The target is a DUF4440 domain-containing protein from Chitinophaga, possibly just one domain of it.

Target sequence: MQSQHENQAIEKLLSDFAATLNAANIGIISSFFSEDAVFMPDGFRILKAADLKNTGNGYLQRSHFQIGFTIKEAEISLPYAFVRASAEAKLTDAATQQLITQQSRDFFVLRKDKEDWKIFRYMFNHVKLK

The binder is an 82-residue helical minibinder.

Starting sequence: NRNARIALRIFEDVIDELGASSQEVMDIMFDLMNIYNASPEQLIAYLEKQLKKAKKKGDKEVYKVLKKALKKLKKEFKKQSQ

The target's site spans a loop bearing F44 and R45, a stretch from N54 to R62, and a strand-and-loop region from L91 to Q102. All structures are computed, and each effect comes from comparing predicted interfaces rather than from measurement. Changes always refer to the binder, and the starting design is the first running best.

## Design 1

Problem: What follows from F to M at position 30 (helix 2) and I to S at position 35 (the next loop)?

Solution: The predicted effect is negative. Binder F30 lay against target L47, T55 and Y59, and I35 against D93 and A95. The variant has no reliable placement, so its contacts cannot explain the loss.

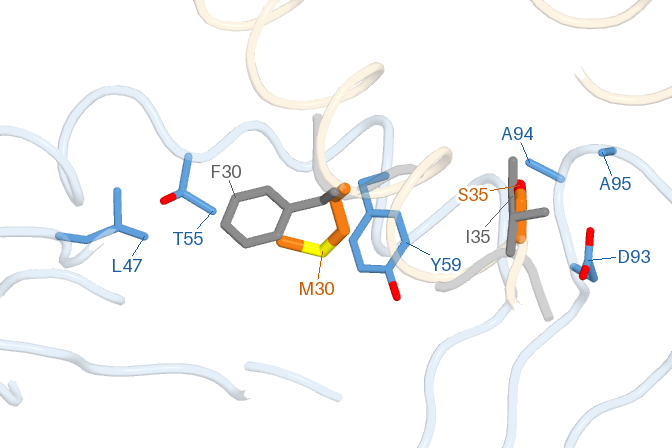
F to M at 30 and I to S at 35, overlaid on the earlier pose near target Y59 and D93, with old side chains gray, new ones orange and target residues blue. Each close-up shows one of several predicted models, with close polar atoms joined by dashes; some don't hold up in repeat predictions, and the text doesn't count them.

## Design 2

Problem: How do F to T at position 30 and M to V at position 33 fare?

Solution: The design scores far below the running best, with uncertain docking. Shorter, branched side chains may fail to reach target Y59 and F44, which F30 and M33 respectively touched.

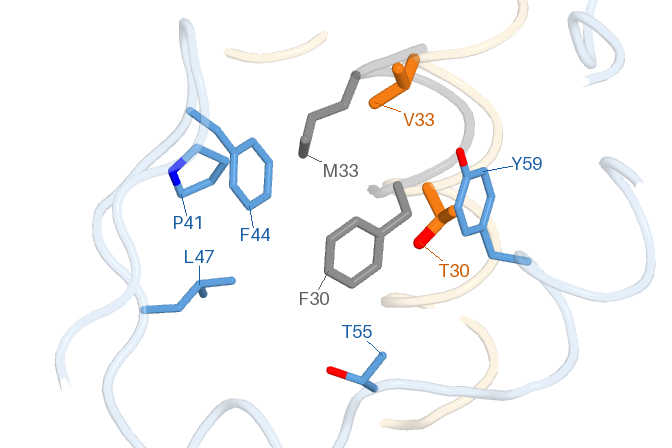
F to T at 30 and M to V at 33, overlaid on the earlier pose near target F44 and Y59.

## Design 3

Problem: What about E to L at position 12, D to N at 16 and F to N at 30?

Solution: These are predicted to diminish binding sharply, and no dependable pose emerges. Helix 1 loses acids beside target R45, including D16's salt bridge, while position 30 turns polar among largely nonpolar neighbours.

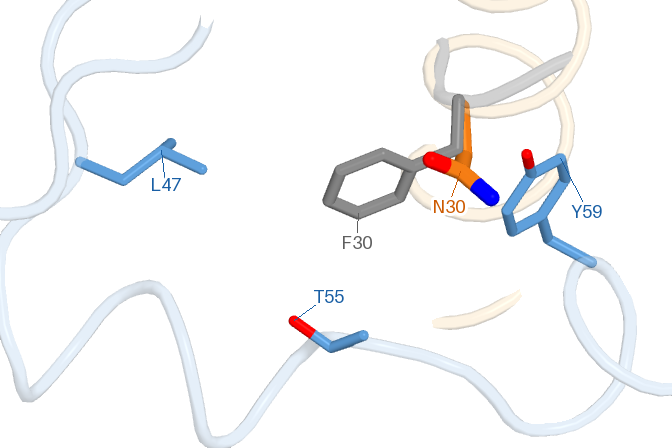
F to N at 30, overlaid on the earlier pose near target L47, T55 and Y59.

## Design 4

Problem: What comes of L to Q at position 8, F to R at 30, N to H at 34 and Y to F at 46?

Solution: The design scores below the running best, and its placement is doubtful. Polar replacements may poorly suit the surfaces that L8 and F30 covered, around target F44 and Y59.

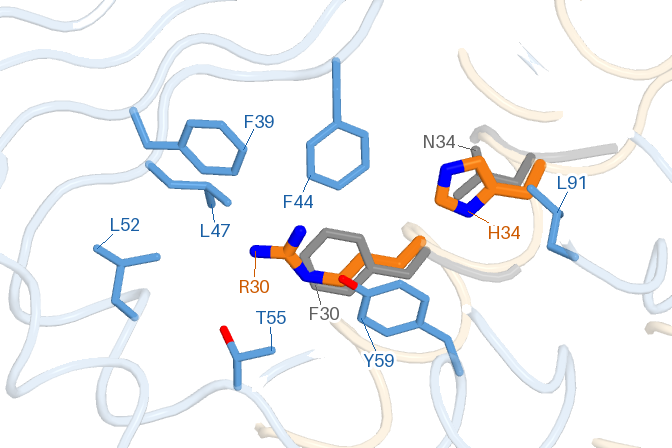
F to R at 30 and N to H at 34, near target L47, Y59 and L91.

## Design 5

Problem: What follows from M to N at position 33, N to A at 34 and I to S at 35?

Solution: The predicted effect is strongly positive, giving a new running best. Binder N33 keeps contact with target F44 and adds a hydrogen bond to D42's backbone. A34 still touches Y59, though N34's hydrogen bond is gone. S35 hydrogen-bonds to D93, plausibly a better partner for that acid than isoleucine. The changes share the credit.

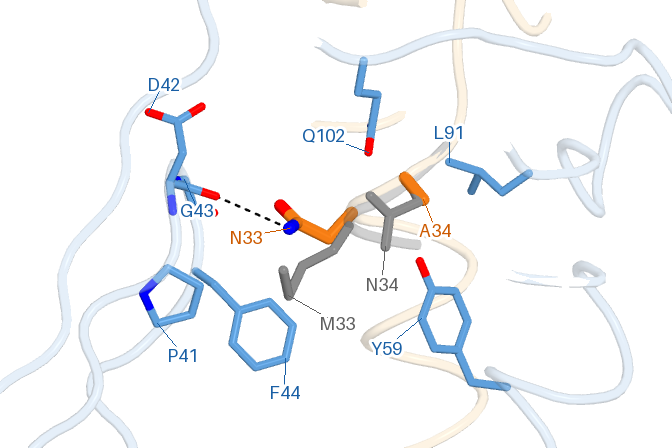
M to N at 33 and N to A at 34, near target D42, F44 and Y59.

## Design 6

Problem: How do Y to Q at position 36 (loop) and S to A at 81 (helix 4) fare?

Solution: The design scores above the running best and replaces it. Like the tyrosine, binder Q36 touches target I100 and bonds to D93 through its own backbone. Position 81 makes no lasting contact, so the contacts leave the gain unexplained.

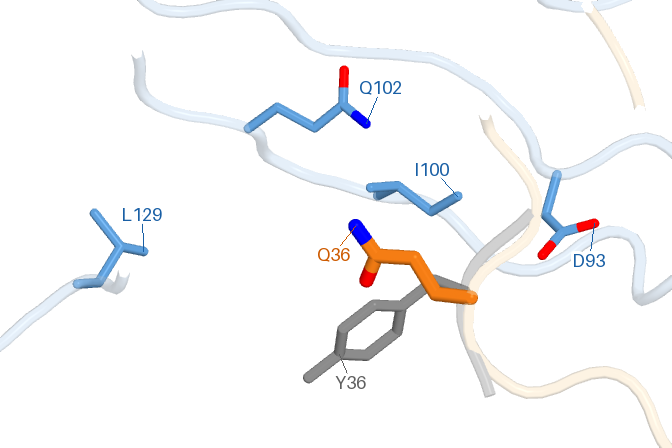
Y to Q at 36, near target D93 and I100.

## Design 7

Problem: What about L to R at position 8, D to E at 27, S to D at 35 and Y to L at 46?

Solution: The predicted effect is strongly negative. Binder D35 loses serine's hydrogen bond to target D93, and the two acids may repel. R8 bonds to G43's backbone, the longer E27 shifts a backbone bond from G58 to G56, and L46 keeps its neighbours. Elsewhere, salt bridges to target R45 and R62 from E12 and E24 disappear.

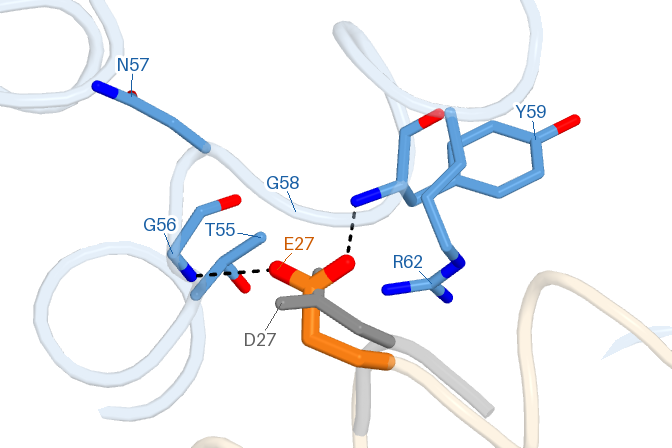
D to E at 27, near target G56, G58 and Y59.

## Design 8

Problem: What comes of D to E at position 31, A to S at 34 and Q to H at 42?

Solution: Together they are predicted to diminish binding. Binder E31 keeps the salt bridge to target R62 and reaches Y59, S34 stays against Y59, and H42 in helix 3 settles against A95 and T96. These contacts show no obvious fault, though binder E12 and Q23 lose some of theirs.

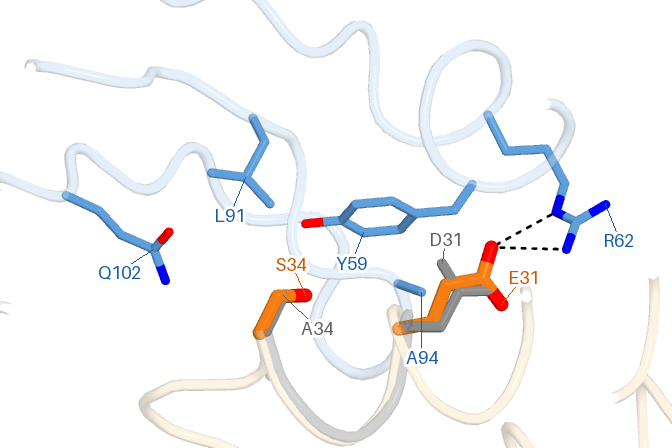
D to E at 31 and A to S at 34, near target Y59 and R62.

## Design 9

Problem: What follows from F to M at position 30, A to S at 34 and Q to H at 42?

Solution: The predicted effect is neutral, and the running best stays. Binder M30 loses target L47 but keeps F44, T55 and Y59, suggesting that a flexible chain can stand in for the ring. S34 and H42 sit as in design 8.

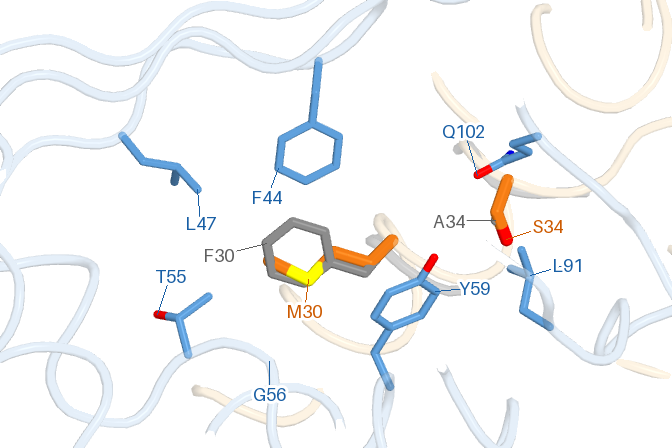
F to M at 30 and A to S at 34, near target F44, T55 and Y59.

## Design 10

Problem: How do D to E at position 31, Q to E at 50 and L to A at 73 fare?

Solution: The design scores far below the running best and cannot be placed reliably. Of these positions, only 31 steadily touched the target, at R62 and A94. Shrinking L73 might weaken the binder's own core.

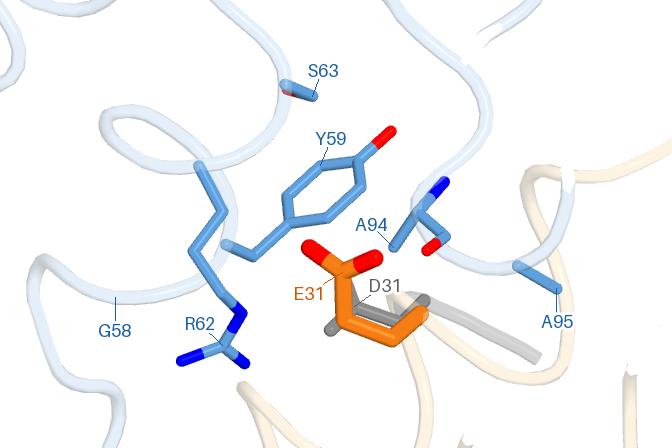
D to E at 31, overlaid on the earlier pose near target R62 and A94.

## Design 11

Problem: What about L to V at position 8, N to H at 33, A to G at 34 and L to P at 43?

Solution: A large loss of binding is predicted, with no trustworthy pose. Glycine and proline tend to destabilise helices, and replacing binder N33 puts its bond to target D42 at risk.

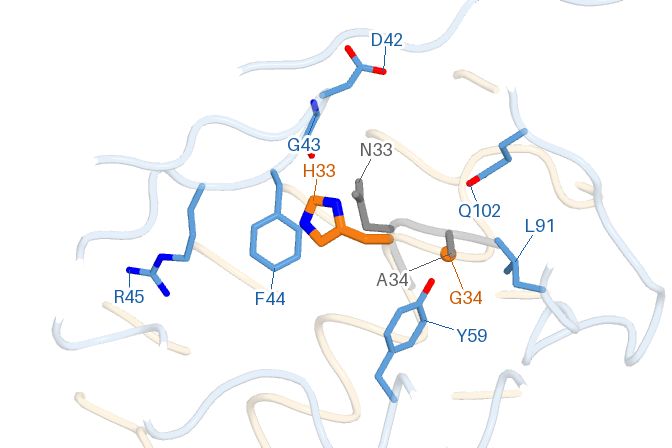
N to H at 33 and A to G at 34, near target D42, F44 and Y59.

## Design 12

Problem: What comes of L to M at position 8, F to L at 30 and Q to H at 36?

Solution: The predicted effect is negative. Binder M8 retains target F44, and H36 adds Q102. L30 keeps F44 and Y59 but loses L47 and T55, so thinner coverage may be the cost.

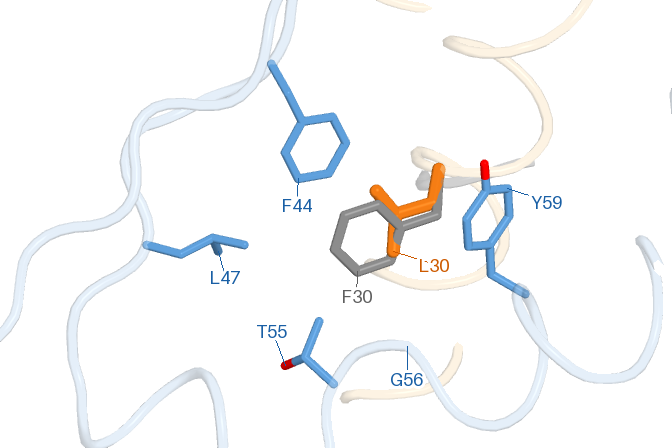
F to L at 30, near target F44, T55 and Y59.

## Design 13

Problem: What follows from I to A at position 15, S to D at 21, F to M at 30 and D to E at 31?

Solution: The set is predicted to boost binding and becomes the running best. Binder M30 trades target L47 for G56, while E31 adds Y59 and keeps its R62 salt bridge. A15 gives up R45, and D21 makes no lasting contact. Both M30 and E31 also appear in losing designs, so their value seems to depend on context.

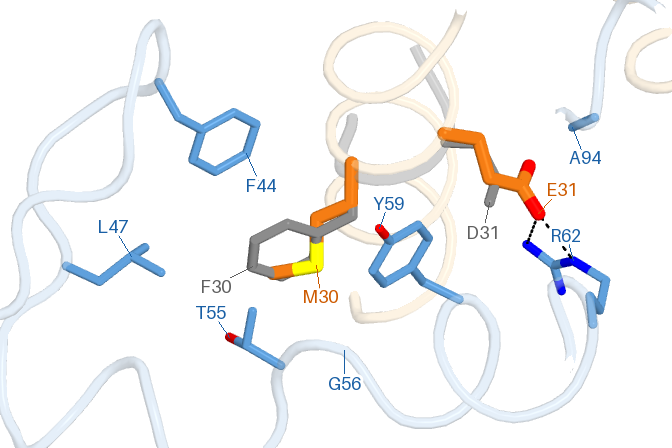
F to M at 30 and D to E at 31, near target G56, Y59 and R62.

## Design 14

Problem: How do R to E at position 5, E to Q at 24, M to G at 30 and E to Q at 31 fare?

Solution: The predicted effect is strongly negative, and the docking uncertain. The binder loses the acids paired with target R62, the arginine bonded to G43, and the side chain lying between F44 and Y59.

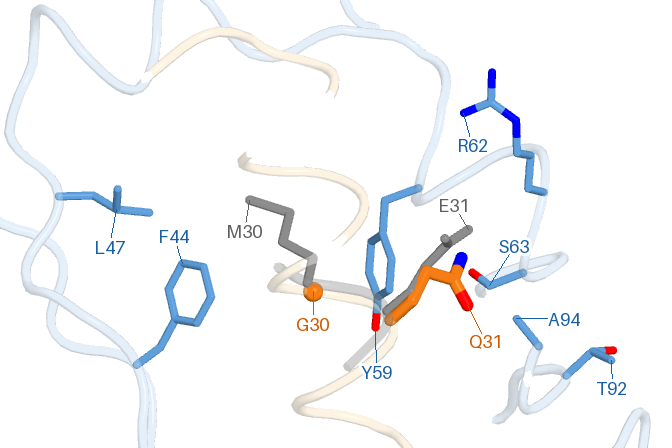
M to G at 30 and E to Q at 31, near target F44, Y59 and R62.

## Design 15

Problem: What about E to K at position 24, E to Y at 31, A to I at 34 and Q to N at 42?

Solution: The design scores far below the running best, without a dependable pose. Target R62 again loses its acidic partners and may repel binder K24, while I34 could crowd Y59.

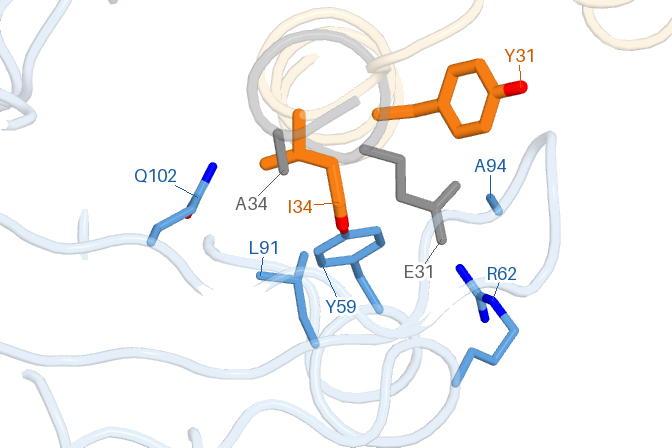
E to Y at 31 and A to I at 34, near target Y59 and R62.

## Design 16

Problem: What comes of E to Q at position 12, M to V at 30 and A to L at 38?

Solution: These are predicted to diminish binding greatly, leaving the placement unclear. Binder Q12 cannot form a salt bridge with target R45, and V30 may be too short to span F44 and Y59. A38 only grazed A95 and T96.

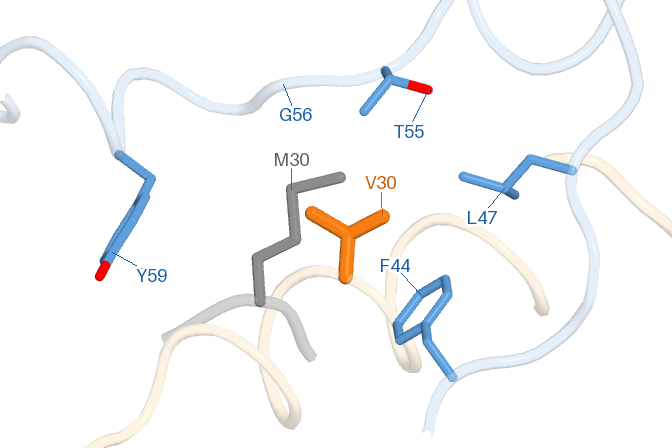
M to V at 30, near target F44, T55 and Y59.

## Design 17

Problem: What follows from E to F at position 12 and E to I at 31?

Solution: The design scores far below the running best, with no reliable docking. Nonpolar side chains replace acids paired with target R45 and R62, and losing those salt bridges is a likely cause.

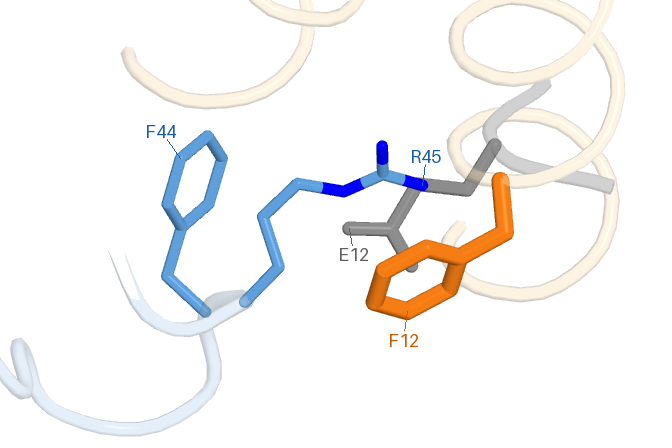
E to F at 12, overlaid on the earlier pose near target F44 and R45.

## What the target wants

The overall best is design 13, which also carries the changes from designs 5 and 6. It scores far above the start, with a confidently predicted interface.

Final sequence: NRNARIALRIFEDVADELGADSQEVMDIMMELNASQNASPEQLIAYLEKQLKKAKKKGDKEVYKVLKKALKKLKKEFKKQAQ

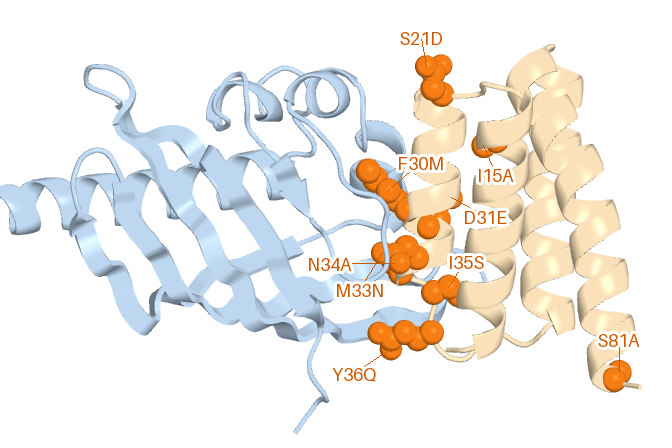
The final complex, with the target pale blue, the binder pale orange and side chains that differ from the start as orange spheres.

The predictions favor acids facing the target's arginines: binder E12 and D16 for R45, and E24 and E31 for R62. Between them, they favor methionine or phenylalanine at 30 against target F44, T55 and Y59, with L8, M26 and M29 also covering F44.

Hydrogen bonds complete the modelled interface. Binder R5, D27 and N33 engage the target's backbone at G43, around G58 and at D42, respectively. A small A34 sits against Y59, while S35 and the backbone of Q36 hold D93.

The predictions argue against removing the paired acids, short or polar residues at 30, an acid at 35, and glycine or proline within helices. Because every design combines changes, these preferences are inferences rather than isolated effects.